Side-chain changes in a minibinder against a bacterial ABM domain-containing protein

Target, a bacterial ABM domain-containing protein: MTKFALYVPLEAKPGKEKDVAAFLKSALPLVDAEPGTISWFAIQEGPSSFAIFDTFNDEAGRDAHLNGKVAAALMEKVKTGDLFAKAPQIMKLEIIASKLPK

Starting minibinder: SNFSEKEFNEMKIKAVKDVKELLKENGIEYDEDELLAVAEDIKDEMIKSAGGGLDDKDVEEALYAFAFRLYVKLQDLNEEREKKKKQ

Computed backbone of the complex, before any changes:
Amino acid sequence: MTKFALYVPLEAKPGKEKDVAAFLKSALPLVDAEPGTISWFAIQEGPSSFAIFDTFNDEAGRDAHLNGKVAAALMEKVKTGDLFAKAPQIMKLEIIASKLPK
Amino acid sequence: SNFSEKEFNEMKIKAVKDVKELLKENGIEYDEDELLAVAEDIKDEMIKSAGGGLDDKDVEEALYAFAFRLYVKLQDLNEEREKKKKQ
């Protein structure tokens, strides 16, 4: 039963919107290697506004994701200052209702 | 590759610097002693997990993983502090 999530809003710098989208798409193979990450979505919310939403069955899976290669890749881009207008907020959430594929 | 405790200490120092900059940029308050204690815990955990060390290619990845873990934890501690102020 999926009970935990992360929501990570990401704002692209002007002119970097396609680079942010490409970066997020490039993370998918790293996510595929994470058995504790149940679902993972890279979302475009507006012209320069993106987000990551992902789900986990337990806190251990969420912690493994936060300690994993996707997190490291995100931090690299944040630290280099090329893509994002501001440092991301990492929102830890509990899922109170869900419908998942069988 | 055989990453020594000295190299993990250097990684910790770099991660601490990077995270302090990010916390300041986001207006996230932190306690210096608390940040350093968390960073030391992360270093110890990474040393245990590394076992036989890190490859040179993995050093930058490990640094960013370290920094990310530290940043998230300090964000959590700040949120806890802010909740207590409202009570």
């Amino acid at each position: 039963m999926t009970k935990f999530a992360l929501y990570v809003p990401l704002e692209a710098k002007p002119g970097k919107e396609k680079d942010v989208a490409a970066f997020l798409k490039s993370a998918l193979p790293l996510v595929d290697a994470e058995p504790g990450t149940i679902s993972w979505f890279a979302i475009q919310e507006g012209p320069s506004s993106f987000a990551i939403f992902d789900t986990f069955n337990d806190e251990a899976g969420r912690d493994a994701h936060l300690n994993g290669k996707v997190a490291a890749a995100l931090m690299e881009k944040v630290k280099t200052g090329d893509l994002f207008a501001k440092a991301p907020q990492i929102m830890k959430l509990e899922i109170i209702a869900s419908k998942l594929p069988k | 590759s055989n990453f020594s405790e000295k190299e993990f200490n250097e990684m910790k120092i770099k991660a601490v610097k990077d995270v302090k900059e990010l916390l300041k940029e986001n207006g996230i308050e932190y306690d210096e002693d608390e940040l350093l204690a968390v960073a030391e815990d992360i270093k110890d955990e990474m040393i245990k997990s590394a076992g036989g060390g890190l490859d040179d290619k993995d050093v930058e990845e490990a640094l960013y993983a370290f920094a990310f873990r530290l940043y998230v934890k300090l964000q959590d501690l700040n949120e806890e502090r802010e909740k207590k102020k409202k009570q």

All structures and outcomes were computed, not measured, with each effect inferred by comparing predicted interfaces.

The first candidate combined D18A, E61S, R69P and Q75Y, which made for a worse predicted binder than the starting design, the initial template. Binder A18 lost the salt bridge to target K79, S61 no longer packed against target K69, and Y75 lacked the glutamine's hydrogen bond to the backbone of target I90. Binder P69 only grazed target L66 and N67, and proline may also have strained the third helix. These effects could not be separated.

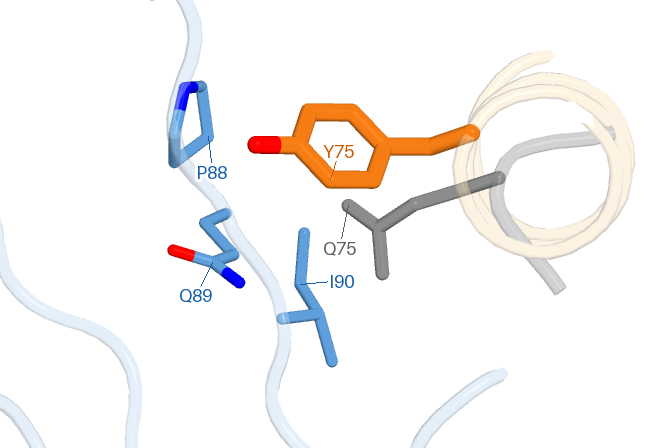
Binder change Q75Y near target P88, Q89 and I90, with the old side chain in gray, the new one in orange and target residues in blue. Each close-up shows one of several predicted models, with close polar atoms joined by dashes; a bond that most other predictions lack is treated as absent in the text.

According to the structural model, R69M, in the third helix, increased binding to the target. Methionine gave up the arginine's hydrogen bond to target N67 but still packed against that residue, and binder L22 gained contact with target A87. The hydrogen bond was evidently dispensable, and a flexible, uncharged side chain may have been easier to bury here. This candidate became the template.

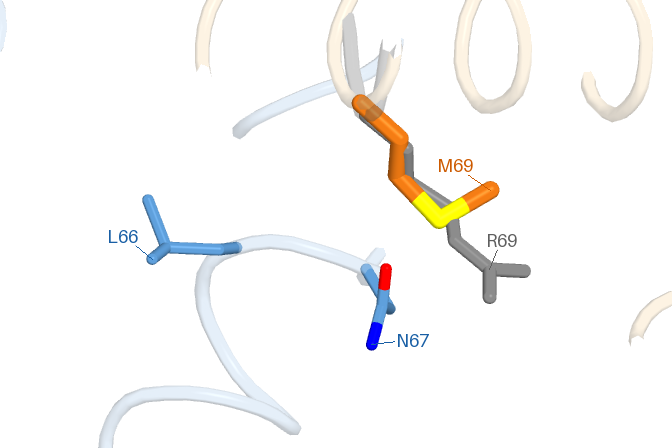
Binder change R69M with target L66 and N67.

When the binder acquired K14R, L22M, A67E and F68N, the modelled complex was far less stable. Binder F68 had lain against target L66, A71, M75 and I90, whereas the small, polar N68 kept only M75 and a hydrogen bond to the L66 backbone. Binder M22 lost the leucine's contacts with target V78 and A87. E67 gained a salt bridge to target K79, and R14 avoided the lysine's like-charge approach to it, but these gains probably could not offset the lost hydrophobic packing.

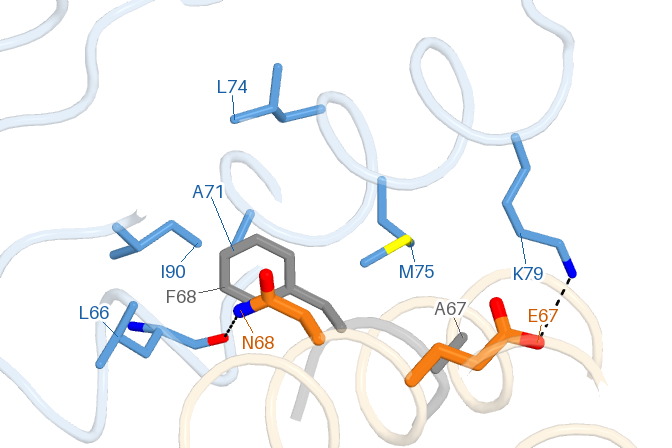
Binder changes F68N and A67E with target L66, A71, L74, M75, K79 and I90.

Judged against the template, the variant with D18E, Y64R, D76N and E79D had a far looser predicted hold on the target. It could not be docked with confidence, so its contacts were unknown. In the template, binder Y64 had spanned target A72, M75, E76 and K79, while binder D18 and D76 had paired with target K79 and K92, respectively. Losing an aromatic ring and a charge pair together was a plausible cause.

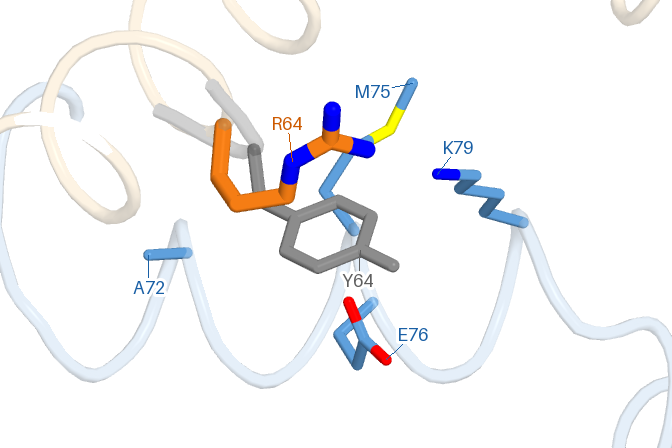
Binder change Y64R with target A72, M75, E76 and K79.

With Y64V, A65V, A67Y and F68W, predicted binding weakened sharply, and again no reliable arrangement emerged. All four positions lay on the stretch of the third helix facing target A72 and M75. The changes shrank binder Y64 while enlarging its neighbors, including A67, which had fitted against target M75, so the two surfaces may no longer have matched.

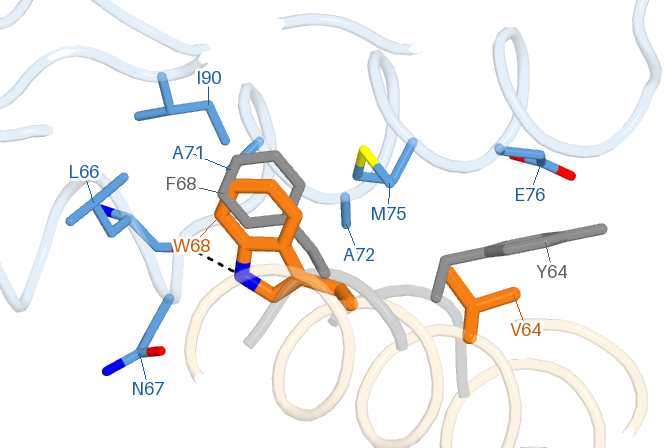
Binder changes F68W and Y64V with target L66, N67, A71, A72, M75, E76 and I90.

Given A65Q, the candidate was expected to roughly equal the template in binding the target. The alanine had only brushed target A72, and the glutamine added equally faint contact with target N67 and G68, while binder Y71 picked up target M75. Position 65 appeared to lie at the rim, where a longer polar side chain had room but little to grip. The template was retained.

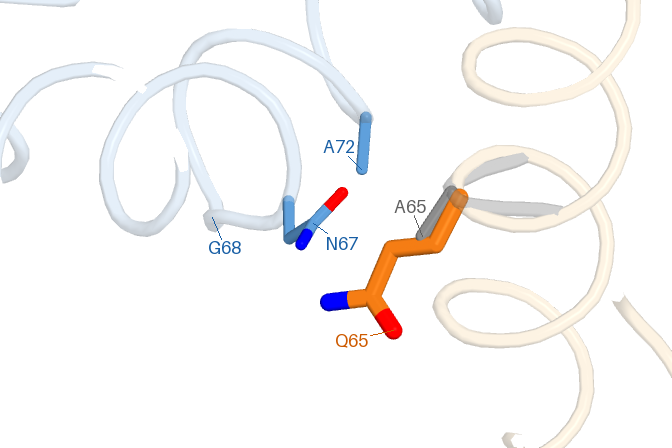
Binder change A65Q with target N67, G68 and A72.

Against the target, K14N, D18E, N26D and E61D together made for a much worse predicted binder. Binder E18 and D61 preserved the salt bridges to target K79 and K69, respectively, although the shorter D61 no longer packed against its lysine. Binder N14 had no lasting target contact. The clearest loss was at the first helix's N26, which had hydrogen-bonded to the backbone of target A87. Aspartate cannot donate such a bond and scarcely reached A87, though its share of the decline was not isolated.

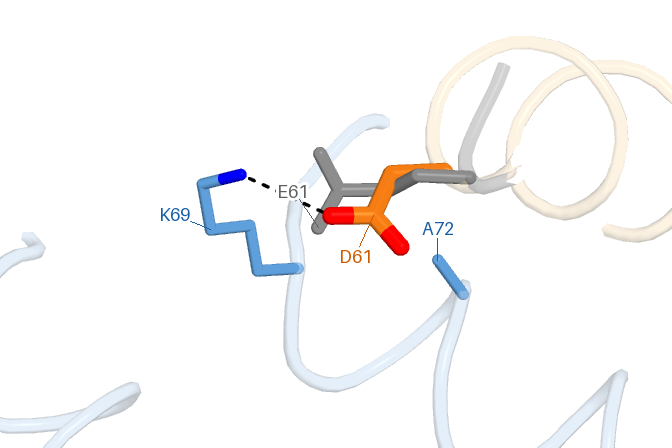
Binder change E61D with target K69 and A72.

In the structural model, F68W alone greatly decreased binding to the target. Tryptophan retained contact with target L66, A71, M75 and I90 and also reached L74 and P88. Binder Y71 gained target I90, but binder L22 lost target M75. The wider contact did not explain the result, although the larger ring may have pushed neighboring side chains out of position. Together with the earlier asparagine variant, this suggested a hydrophobic site sized for phenylalanine.

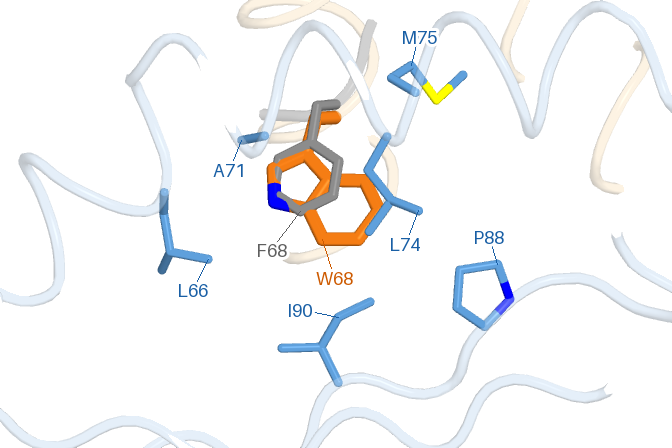
Binder change F68W with target L66, A71, L74, M75, P88 and I90.

Once the binder acquired A65V, the complex was predicted to be about as stable as before. Valine rested against target N67, while contacts between binder L22 and target M75 and between binder E61 and target K69 disappeared. Like glutamine, it was tolerated at this peripheral position without benefit, and it was not carried forward.

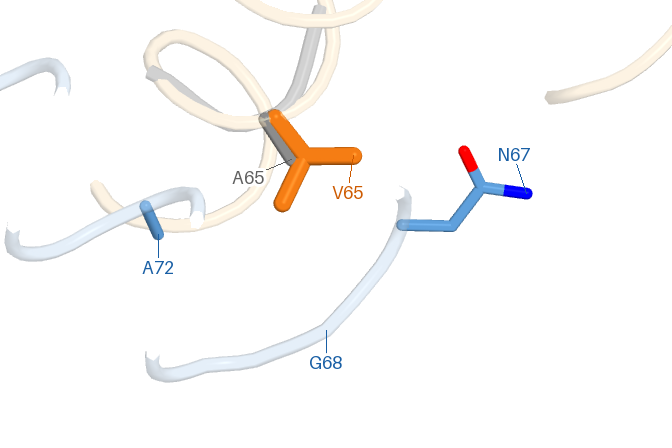
Binder change A65V with target N67, G68 and A72.

Compared with the template, the candidate carrying Y64L, A65F, F68V and M69H had a much looser modelled grip. Its placement on the target was too uncertain to assign contacts. Both aromatic residues flanking target M75, binder Y64 and F68, had become smaller aliphatic ones, and the methionine against target N67 was gone. Hydrophobic character alone, or a new ring at position 65, apparently could not substitute for the original shape.

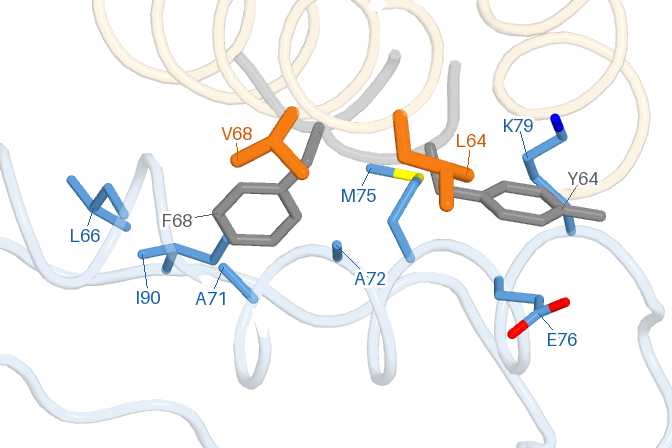
Binder changes Y64L and F68V with target L66, A71, A72, M75, E76, K79 and I90.

With D76F, computed binding weakened. Phenylalanine replaced the salt bridge to target K92, a strand residue, with packing against K92 and I90. Nearby, binder F68, Y71 and V72 gained hydrophobic contacts, while binder E61 lost its packing on target K69 and Y71 lost target A87. The charge pair was probably worth more than the added nonpolar surface.

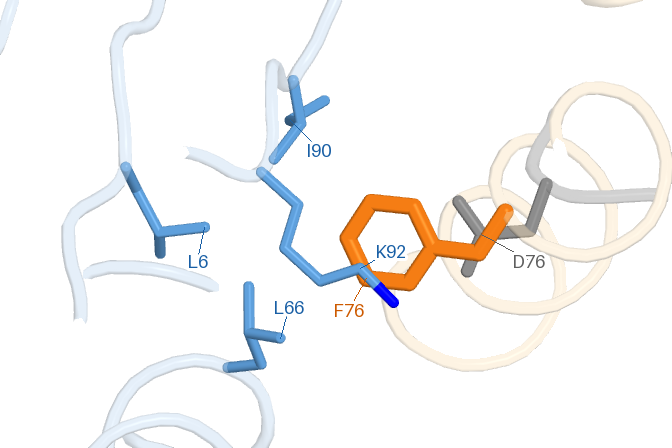
Binder change D76F with target L6, L66, I90 and K92.

Given D18Y, E61W, Y64R and Q75M, the variant was expected to fall far short of the template in binding the target. No dependable complex was obtained. The changes removed the binder's acidic partners for target K79 and K69, the ring over target M75 and the amide bonded to the backbone of target I90. Any of these losses could have contributed.

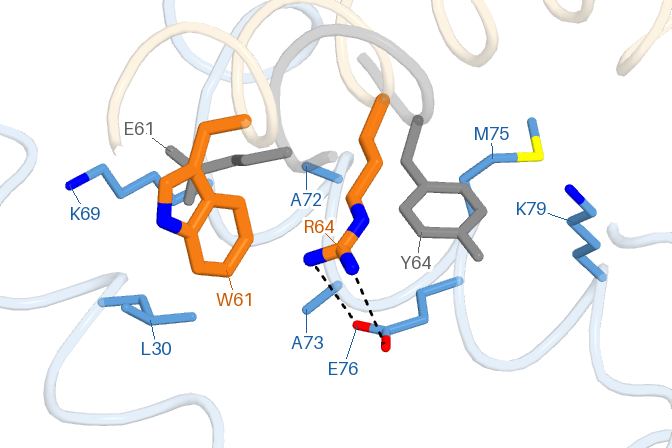
Binder changes Y64R and E61W with target L30, K69, A72, A73, M75, E76 and K79.

E79R, late in the third helix, made for an essentially unchanged predicted binder. The glutamate had only skimmed target Q89, whereas arginine hydrogen-bonded to the backbone of target I90 and lay against target M91. Binder F68 also gained target L74, and binder Y71 lost target A87. At this edge of the interface, the new contacts may only have repaid the cost of immobilizing a long side chain. The template stayed as it was.

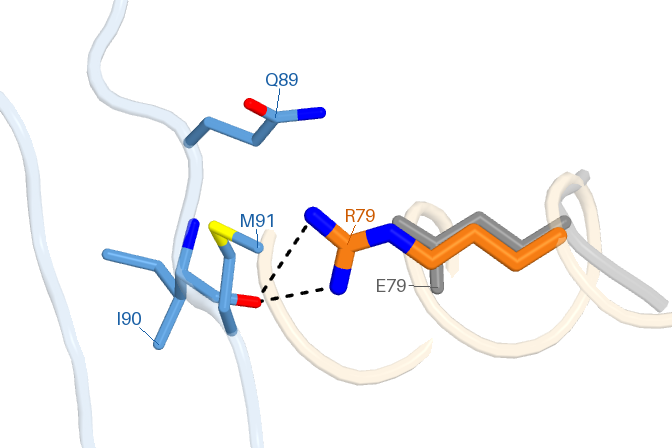
Binder change E79R with target Q89, I90 and M91.

According to the model, Q75Y by itself strongly decreased binding to the target. Tyrosine still packed against target Q89 and I90, and binder Y71 and V72 gained contact with target I90 and L66, respectively. However, the hydrogen bond to the I90 backbone was lost, as in the first candidate. This target loop therefore seemed to need a well-placed amide at position 75 more than additional bulk.

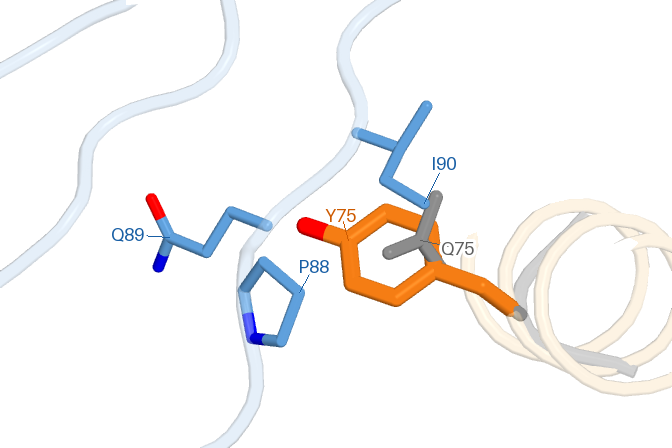
Binder change Q75Y with target P88, Q89 and I90.

When the binder took on N26Q, Y64H, Y71F and D76Q, the predicted complex was less stable. Binder Q26 kept the bond to the backbone of target A87 but lost its packing there, and the smaller H64 no longer reached target K79. Binder F71 lacked the hydroxyl that had bonded to the backbone of target P88, and neutral Q76 gave up the salt bridge to target K92. New hydrogen bonds from binder Q75 to target P88 and from binder E79 to target Q89 apparently did not cover these losses.

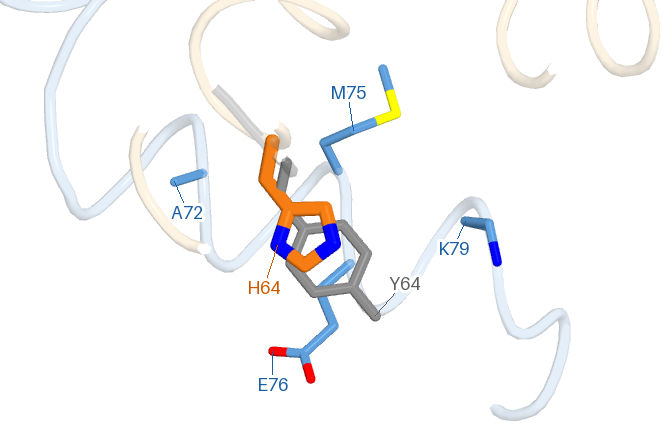
Binder change Y64H with target A72, M75, E76 and K79.

Judged against the template, the variant with D44K, M46R, E60K and K83R had a firmer predicted hold on the target. None of the replaced residues had made a steady target contact, and K44 and R83 made none either. Binder R46 reached from the second helix to hydrogen-bond with target N67, K60 formed a salt bridge with target E76, and F68 gained target L74. In the starting design, binder E60 had lain near the like charge of target E76. R46 and K60 were the likeliest contributors, although neither was tested alone. All four changes were kept.

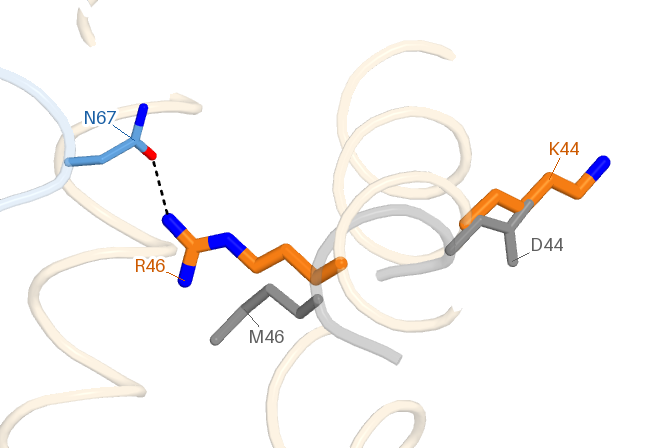
Binder changes M46R and D44K with target N67.

That candidate was the best overall. It carried D44K, M46R, E60K, R69M and K83R, had a confidently modelled interface and was predicted to bind better than the starting design.

Final minibinder: SNFSEKEFNEMKIKAVKDVKELLKENGIEYDEDELLAVAEDIKKERIKSAGGGLDDKDVKEALYAFAFMLYVKLQDLNEERERKKKQ

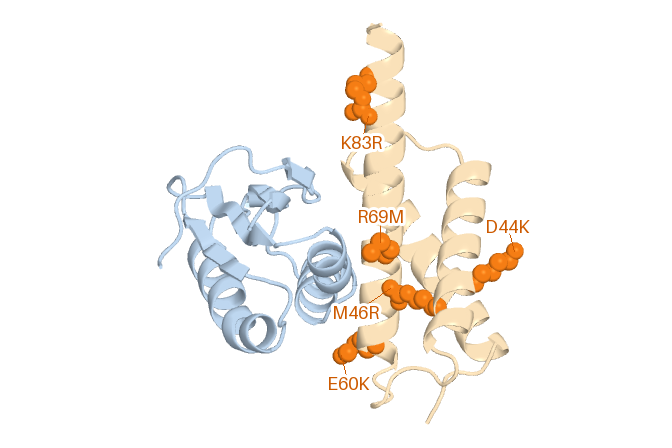
The final complex, with the target in pale blue, the binder in pale orange and side chains differing from the start as orange spheres.

Overall, the predictions favored a closely fitted hydrophobic center around target M75, formed by binder L22, Y64, a small A67 and F68, with V72 against target I90. Beside it, they favored hydrogen-bond donors to the target's loop backbone: binder N26 to A87, Y71 to P88 and Q75 to I90. The preferred charges complemented the target, with binder D76 at K92, K60 at E76, E61 near K69, and D18 and E21 near K79. Near target L66 and N67, methionine was preferred to arginine at binder position 69, and the best design supplied a polar partner for N67 from R46. Binder positions 65 and 79 accepted the single substitutions tried without gain.

The changes most clearly disfavored were enlarging binder F68 to tryptophan and trading the polar contacts of Q75 or D76 for aromatic bulk. Every candidate that replaced Y64 or shrank F68 also had weaker predicted binding, though always alongside other changes. The predictions thus favored preserving the aromatic center and backbone hydrogen bonds while adding complementary polar contacts around them.